# Fitting a minibinder to a Caenorhabditis SGNH domain-containing protein

A surface that mixes oily side chains with charged and polar ones poses a double problem: a partner must cover the former without stripping water from the latter and leaving them unpaired. A 63-residue minibinder faced this problem on an SGNH domain-containing protein from Caenorhabditis. All structures and outcomes here were predicted by a structural model and, though plausible, remain unverified.

Target sequence: MTKSNIQDDPVYKTMKTQMLKFIKNIKFKLYILDALPRHHRKIFDIVPLLKNHTSPEKIDKLMIKPDNFEMARKRHAQLIKDCNLEIPGKCVLVDYKPEFFQKSTNSYRYFDEKGISYWTQGHHLSPHGIEHVRHVWTDICRKL

Starting binder: MDEDIDPEELARRLKKLLSKALKSEVFLDGWFKYGNRWFFIFSFYFDDDDDFEFVVFVYDKDE

Backbone model:
Amino acid sequence: MTKSNIQDDPVYKTMKTQMLKFIKNIKFKLYILDALPRHHRKIFDIVPLLKNHTSPEKIDKLMIKPDNFEMARKRHAQLIKDCNLEIPGKCVLVDYKPEFFQKSTNSYRYFDEKGISYWTQGHHLSPHGIEHVRHVWTDICRKL
Amino acid sequence: MDEDIDPEELARRLKKLLSKALKSEVFLDGWFKYGNRWFFIFSFYFDDDDDFEFVVFVYDKDE
């Protein structure tokens, strides 16, 4: 029952209230990054694991939390709708999924072929990660 | 930069403003300049949802 109406979700209600208040302080647009599976906070060296023939899929399970990020995606979709009802054209959803999703394995991967992580401890992009997604933003800038 | 704009100082001020507005710890993931616009990439965890991250851009256009 409660899951069928996102507007009644307590997490969403708080998010909506805070974000709709915040957008009134922004002169241009608010770009909202859609949810991705969360990175575990542990830092470990991937290169030795690859050298020792640990499968990339096993490494993914060590790096990525088993979580339900799809609910966060539903909240973001509704937030974009509600934001744009409040101030048309104000909020834009940006999705990094194409940058981290492996079509061949139908799964997310947070490190490159050499074992260099795109993420630091927690949910911060590393410098390597920033370079990996930079083109998303420069593409947006060209269209402005 | 064309002006004596300190992007780290601007980001620090925006981080404080955003952190207060969201009542959450906010992280600066990076910034860049494109033309006369500055882009600041922020992330944060929303209180009861470990899966939530979002990026907020704030730019300042010089005249």
């Amino acid at each position: 029952m409660t899951k069928s109406n996102i507007q009644d979700d307590p997490v969403y209600k708080t998010m909506k209230t805070q974000m709709l208040k915040f957008i009134k302080n922004i002169k241009f647009k608010l770009y909202i990054l859609d949810a991705l599976p969360r990175h575990h906070r542990k830092i470990f060296d991937i290169v030795p694991l690859l050298k020792n023939h640990t499968s990339p899929e096993k490494i993914d399970k060590l790096m990525i939390k088993p979580d339900n990020f799809e609910m966060a995606r539903k909240r973001h979709a509704q937030l974009i709708k509600d934001c744009n009802l409040e101030i048309p054209g104000k909020c834009v959803l940006v999705d990094y999924k194409p940058e981290f999703f492996q079509k061949s394995t139908n799964s997310y991967r947070y490190f490159d072929e050499k074992g260099i992580s795109y993420w630091t401890q927690g949910h911060h992009l590393s410098p390597h990660g920033i370079e990996h997604v930079r083109h998303v933003w420069t593409d947006i800038c060209r269209k402005l | 930069m064309d002006e004596d704009i300190d992007p780290e100082e601007l980001a620090r001020r925006l981080k404080k403003l955003l952190s207060k507005a969201l009542k959450s710890e906010v992280f600066l993931d990076g910034w860049f300049k494109y033309g006369n616009r500055w882009f600041f990439i922020f992330s944060f965890y929303f209180d009861d949802d470990d899966d939530f991250e979002f990026v907020v851009f704030v730019y300042d256009k010089d005249e």

The starting design had no reliable placement on the target. Each trial changed the best design so far, the incumbent, and was compared with it. Target residues are labelled as such; all others belong to the binder.

## Trial 1: F46->N/Y59->M

F46->N/Y59->M, in the second and third strands, was predicted to be harmful. Two aromatic rings gave way to an amide and a flexible thioether, but neither design docked convincingly, so contacts offered no explanation.

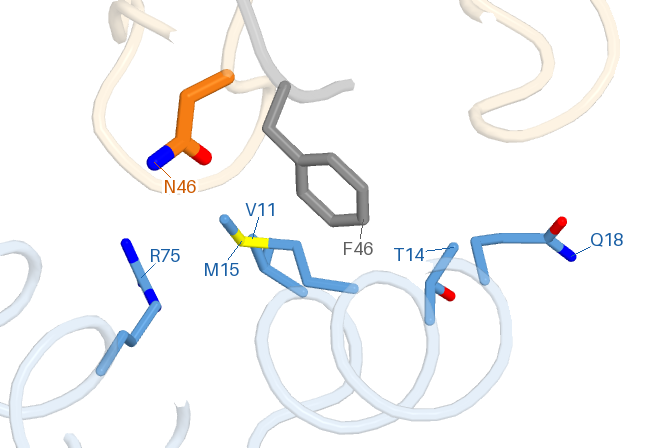
F46->N near target V11, T14, M15, Q18 and R75, with the old side chain gray, the new one orange and the target's residues blue. Dashes in these pictures mark polar contacts in a single prediction; the text counts only contacts that most of the models share.

## Trial 2: F27->V/F57->Y

Predicted binding was about the same after F27->V/F57->Y, in the first and third strands. Removing one ring and adding a hydroxyl to another left the placement uncertain, and the starting design remained the incumbent.

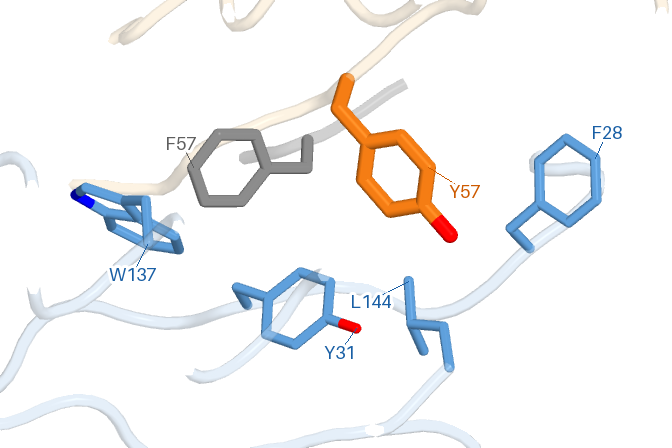
F57->Y with target F28, Y31, W137 and L144.

## Trial 3: F39->M

F39->M, in the second strand, was expected to help and was kept. The binder now had a credible pose, with M39 against target W137 and C141. Methionine is hydrophobic but pliable, and may have settled beside the indole more easily than a rigid ring.

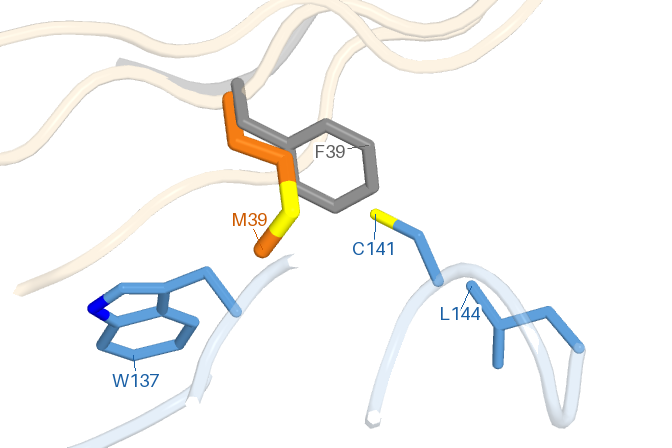
F39->M with target W137, C141 and L144.

## Trial 4: Y45->P

Y45->P weakened predicted binding. This second-strand tyrosine had packed against target H123 and hydrogen-bonded to it; with proline, the pose became uncertain. Proline lacks both the phenol and a backbone NH, so it may have disturbed the sheet as well as the contact.

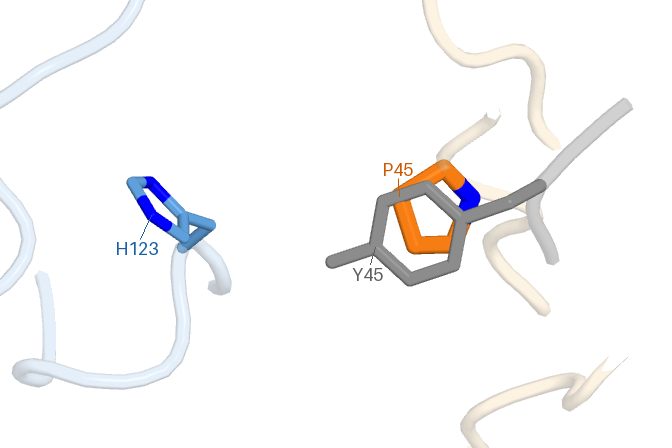
Y45->P beside target H123.

## Trial 5: L18->F/F32->W

L18->F/F32->W was predicted to be helpful and became the incumbent. In the helix, L18 had touched target F22, and the larger F18 also reached target I26. In the first strand, W32 held target I130 but lost the old ring's contacts with target R134 and W137. Elsewhere, L22 gained a backbone hydrogen bond to target Q18, and V56 met target I26. Broader hydrophobic cover was a plausible cause, though neither change was tested alone.

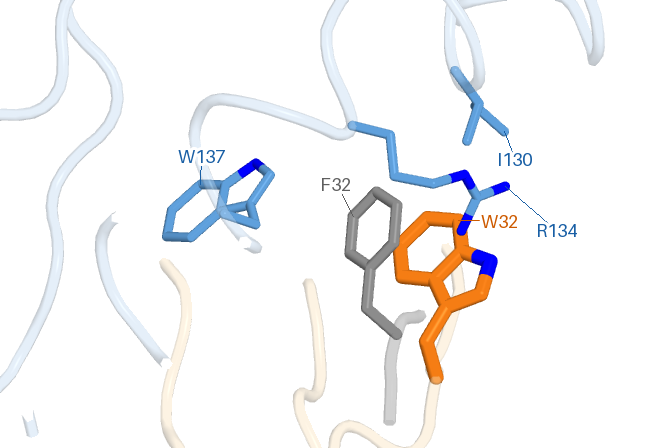
F32->W with target I130, R134 and W137.

## Trial 6: A21->S/M39->Q/D48->S

Predicted binding was far weaker with A21->S/M39->Q/D48->S. Helical A21 had rested on target F22, M39 on target W137, and loop residue D48 had made a backbone hydrogen bond with target R38. No dependable pose survived. Putting polar groups against two aromatic rings may have been costly, but the blame could not be divided.

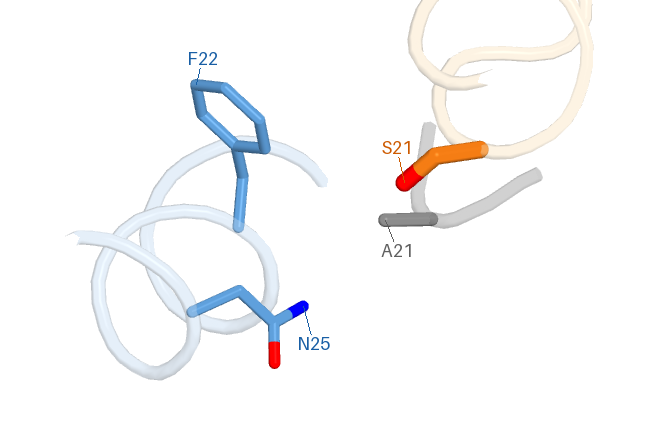
A21->S near target F22 and N25.

## Trial 7: F44->Y

F44->Y, in the second strand, was expected to hurt greatly. F44 had packed on target M19, whereas Y44 found no lasting contact. The binder shifted, gaining a salt bridge from D51 to target R75 while F18, Y34 and F46 lost packing contacts. The hydroxyl apparently could not be accommodated in this incumbent's arrangement.

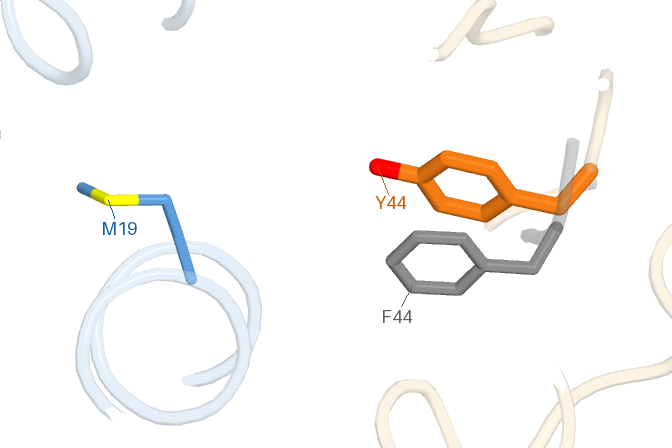
F44->Y beside target M19.

## Trial 8: K23->R/D29->N/F46->L

K23->R/D29->N/F46->L was predicted to be very harmful. In the loop after the helix, R23 grazed target Q18, where lysine had made no stable contact. First-strand N29 stayed on target H124 and added a hydrogen bond. F46 had covered target T14, M15, Q18 and M19, while L46 reached only target V11 and M15. Reduced packing might have contributed, but no change was isolated.

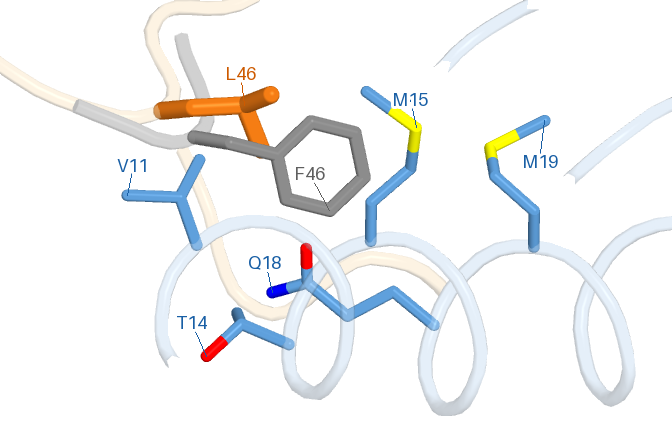
F46->L with target V11, T14, M15, Q18 and M19.

## Trial 9: K23->V/F52->M

With K23->V/F52->M, predicted binding weakened sharply. K23 had no steady partner, but third-strand F52 had nestled among target M15, M19, I32, H76 and L79. The variant could not be placed with confidence. Methionine may have filled this hollow poorly, or β-branched valine may have strained the loop.

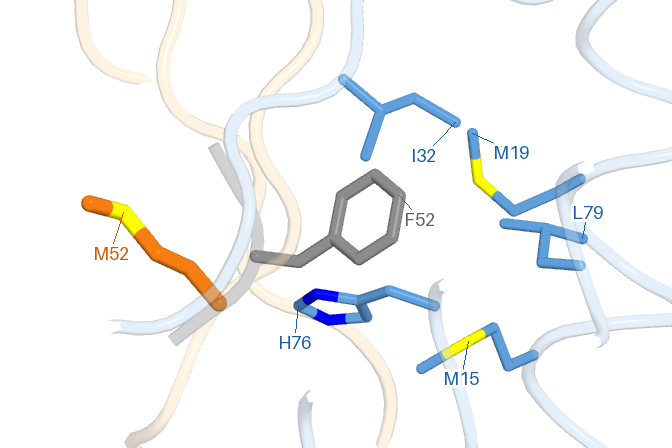
F52->M, with the variant laid onto the earlier design's pose, among target M15, M19, I32, H76 and L79.

## Trial 10: F46->V/D48->P/F52->L

F46->V/D48->P/F52->L gave stronger predicted binding and was carried forward. V46 lay on target V11, T14 and M15, giving up target Q18 and M19. P48 lost the backbone hydrogen bond to target R38. L52 kept target M19, H76 and L79 but released target M15 and I32. Meanwhile L22 and S24 gained contacts with target Q18.

Lost contacts alone were therefore a poor guide. Valine suits strands and proline can stiffen a turn, so the combination may have supported a better-fitting backbone.

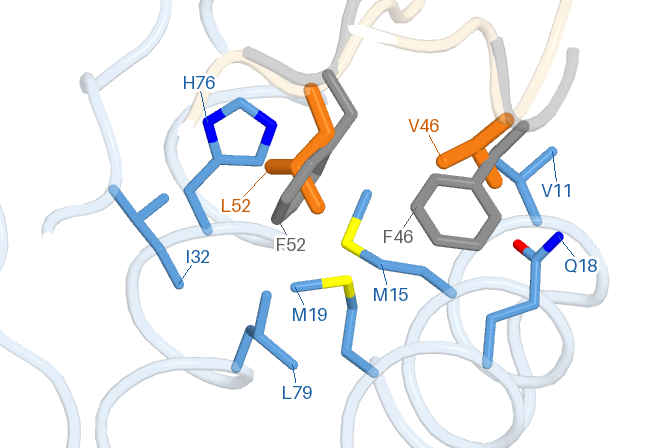
F52->L and F46->V with target V11, M15, Q18, M19, I32, H76 and L79.

## Trial 11: W38->F/F57->I

W38->F/F57->I was expected to help, and both changes were retained. Second-strand position 38 had no persistent target contact with either ring. F57 had touched target Y31, W137, C141 and L144, and I57 kept only the tyrosine. Y34 and M39 also left target W137, but L14 and F18 reached target F28. The smaller side chains may have let the helix sit closer.

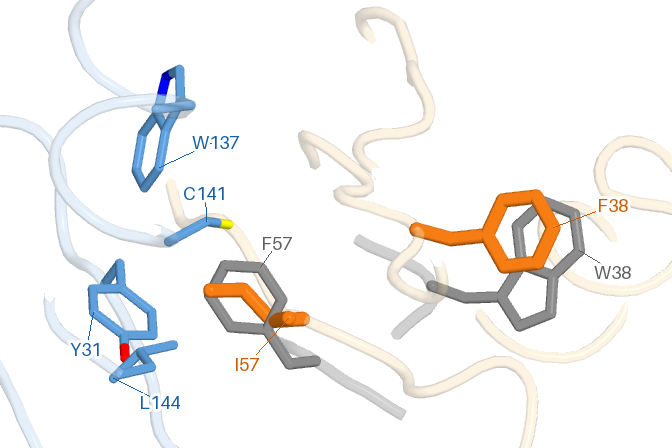
F57->I and W38->F with target Y31, W137, C141 and L144.

## Trial 12: F18->Y/F27->H/R37->Y

F18->Y/F27->H/R37->Y was predicted to be harmless, but no improvement, and the incumbent stood. Y18 kept target F22 and I26 but lost target F28, and H27 gave up a glancing touch on target H124. Second-strand Y37 added target L144 to the arginine's contact with target C141. Gains and losses may have cancelled.

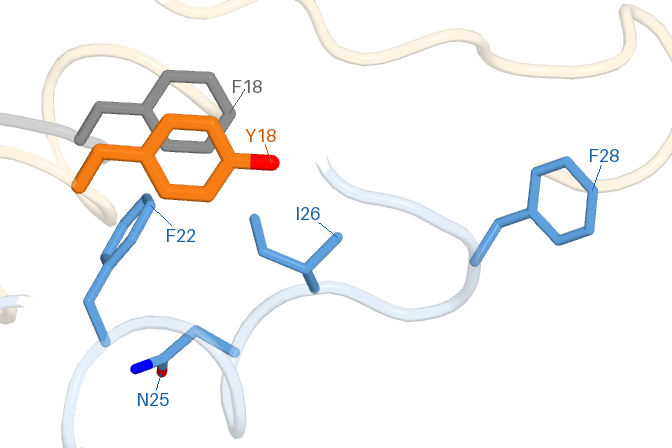
F18->Y with target F22, N25, I26 and F28.

## Trial 13: W32->L/D50->E

Predicted binding strengthened with W32->L/D50->E, the next incumbent. L32 retained target R134 and W137, which W32 had by then reached, and added target I130. K33, M39 and I41 gained contacts with the same trio.

In the third strand, D50 had touched target A72, hydrogen-bonded to target H76 and formed a salt bridge with target R75. E50 instead packed on target V11 and paired with both target R38 and R75, while D49 lost its bridge to target R38. Glutamate's extra methylene probably brought both arginines within reach, though either change could have supplied the benefit.

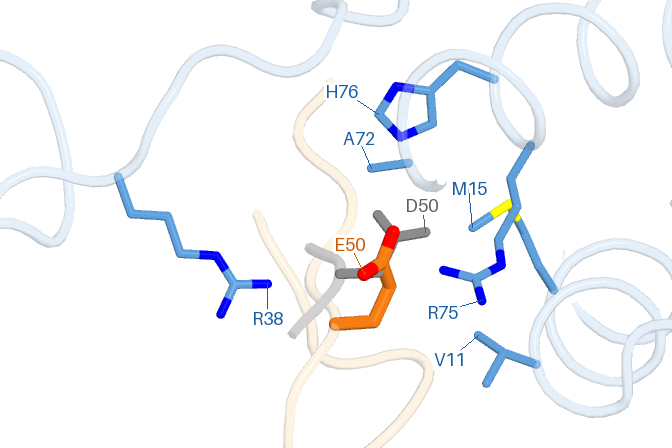
D50->E with target V11, M15, R38, A72, R75 and H76.

## Trial 14: L22->R

L22->R, at the end of the helix, was expected to hurt badly. Arginine still packed on target Q18 and F22, but the backbone hydrogen bond to target Q18 disappeared, and L14 and F18 lost target F28. A long cation near target K21 and an aromatic ring may have displaced the helix.

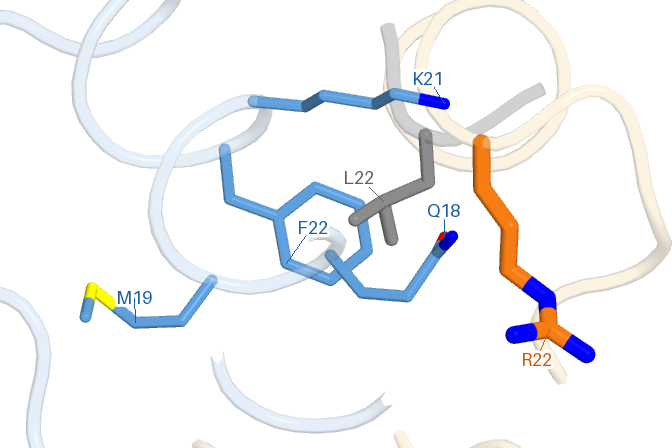
L22->R with target Q18, M19, K21 and F22.

## Trial 15: A21->S/F44->Y

A21->S/F44->Y left predicted binding essentially unchanged and was not adopted. S21 stayed on target F22. Y44 preserved the ring's packing on target Q18 and M19 and hydrogen-bonded to the glutamine, while L22 lost its own bond there. Unlike in trial 7, the hydroxyl found a partner, suggesting that its cost depended on the surrounding design.

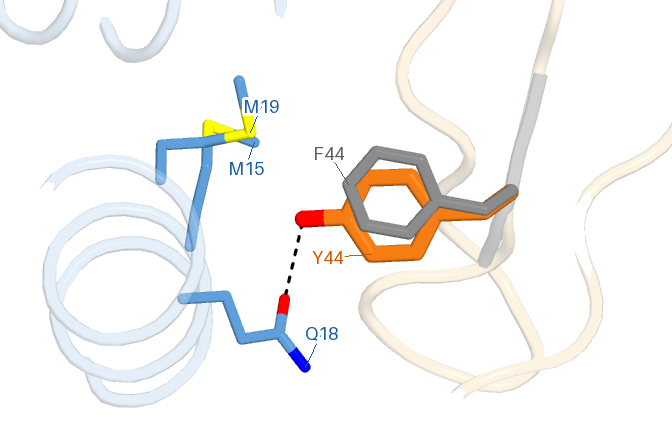
F44->Y with target M15, Q18 and M19.

## Trial 16: L22->F/I41->Y

L22->F/I41->Y was predicted to be strongly harmful. The binder's F22 kept leucine's contacts and added target M19, while F44 lost target Q18 and M19. Second-strand Y41 left target I130 to pack and hydrogen-bond with target W137, and K33 lost its backbone bond to target R134. The added rings seemed to win contacts at their neighbours' expense.

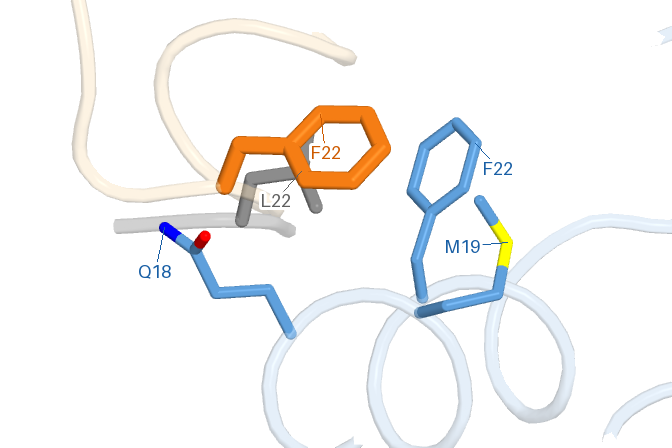
L22->F with target Q18, M19 and F22.

## Trial 17: I57->S/Y59->P

Predicted binding was weaker after I57->S/Y59->P, both in the third strand. S57 abandoned target Y31 and only brushed target F28, while P59 lost a faint contact with target L144. R37 and I41 also lost packing. A small polar residue and a nearby proline probably made a poorer strand.

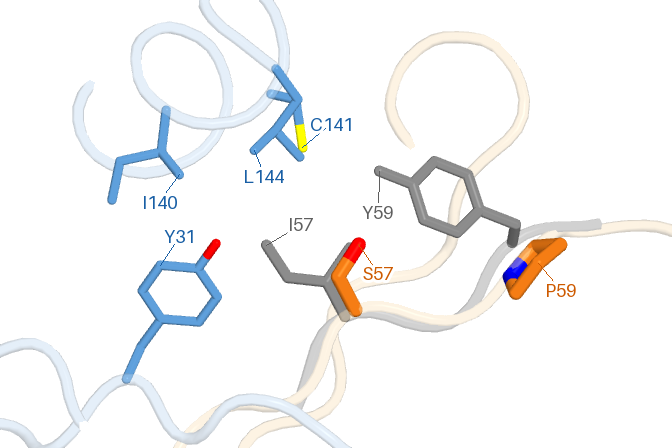
I57->S and Y59->P with target Y31, I140, C141 and L144.

## Trial 18: D29->G/L52->Y

D29->G/L52->Y was expected to hurt severely. D29 had packed on target H124 and made a backbone hydrogen bond there; glycine merely skimmed that region. L52 had lain on target M15, M19 and L79, whereas Y52 touched target M15 and H76. L14 and F18 lost target F28. The hollow had accepted phenylalanine earlier, so the hydroxyl was a likelier problem than the ring, although glycine may also have loosened the first strand.

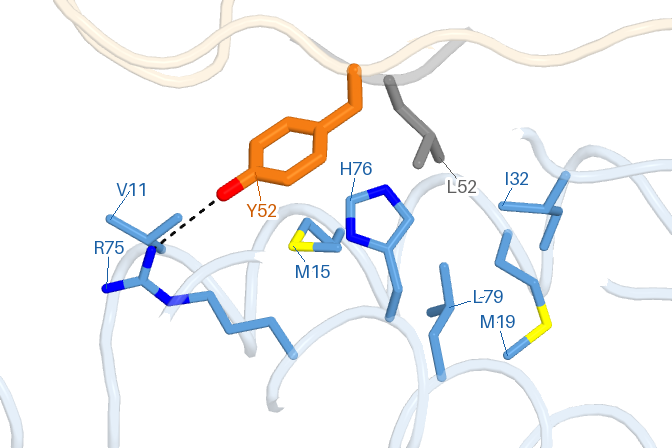
L52->Y with target V11, M15, M19, I32, R75, H76 and L79.

## What the target asked of a binder

The best design came from trial 13, with a confidently modelled interface and far stronger predicted binding than the start. It carried L18->F/F32->L/W38->F/F39->M/F46->V/D48->P/D50->E/F52->L/F57->I.

Final binder: MDEDIDPEELARRLKKLFSKALKSEVFLDGWLKYGNRFMFIFSFYVDPDEDLEFVVIVYDKDE

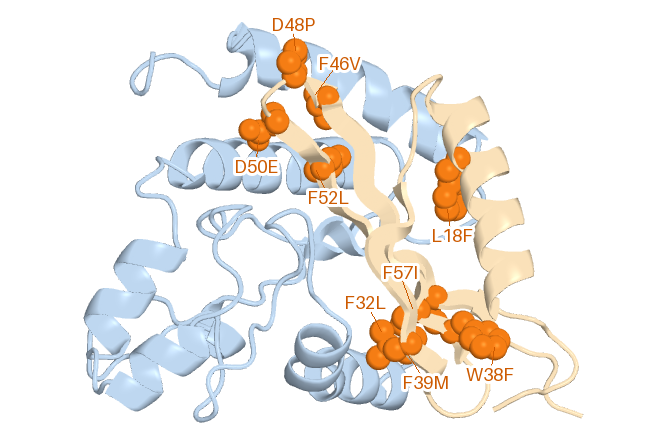
The final complex, with the target pale blue, the binder pale orange and side chains that differ from the start as orange spheres.

The predictions favored a hydrophobic sheet anchored by its edge. The backbones of E53 and V55 paired with those of target L33 and Y31, while F54, V56, I57 and V58 packed alongside. The helix supplied L14, F18, A21 and L22, which together covered target F22, I26 and F28.

Around target I130, W137 and C141, the models favored aliphatic or flexible side chains, namely L32, M39 and I41, with Y34 reaching target R142. Target M15 and M19 were served by F44 and the compact V46 and L52. Charge was well placed at E50, long enough to pair with target R38 and R75.

The predictions argued against arginine at position 22 and proline at position 45. More tentatively, since these came in combinations, they disfavored extra rings at 22 and 41, glycine at 29, methionine or tyrosine at 52, and polar or strand-breaking changes at 39, 57 and 59. A hydroxyl at 44 was tolerated only in a design where it found a hydrogen-bond partner.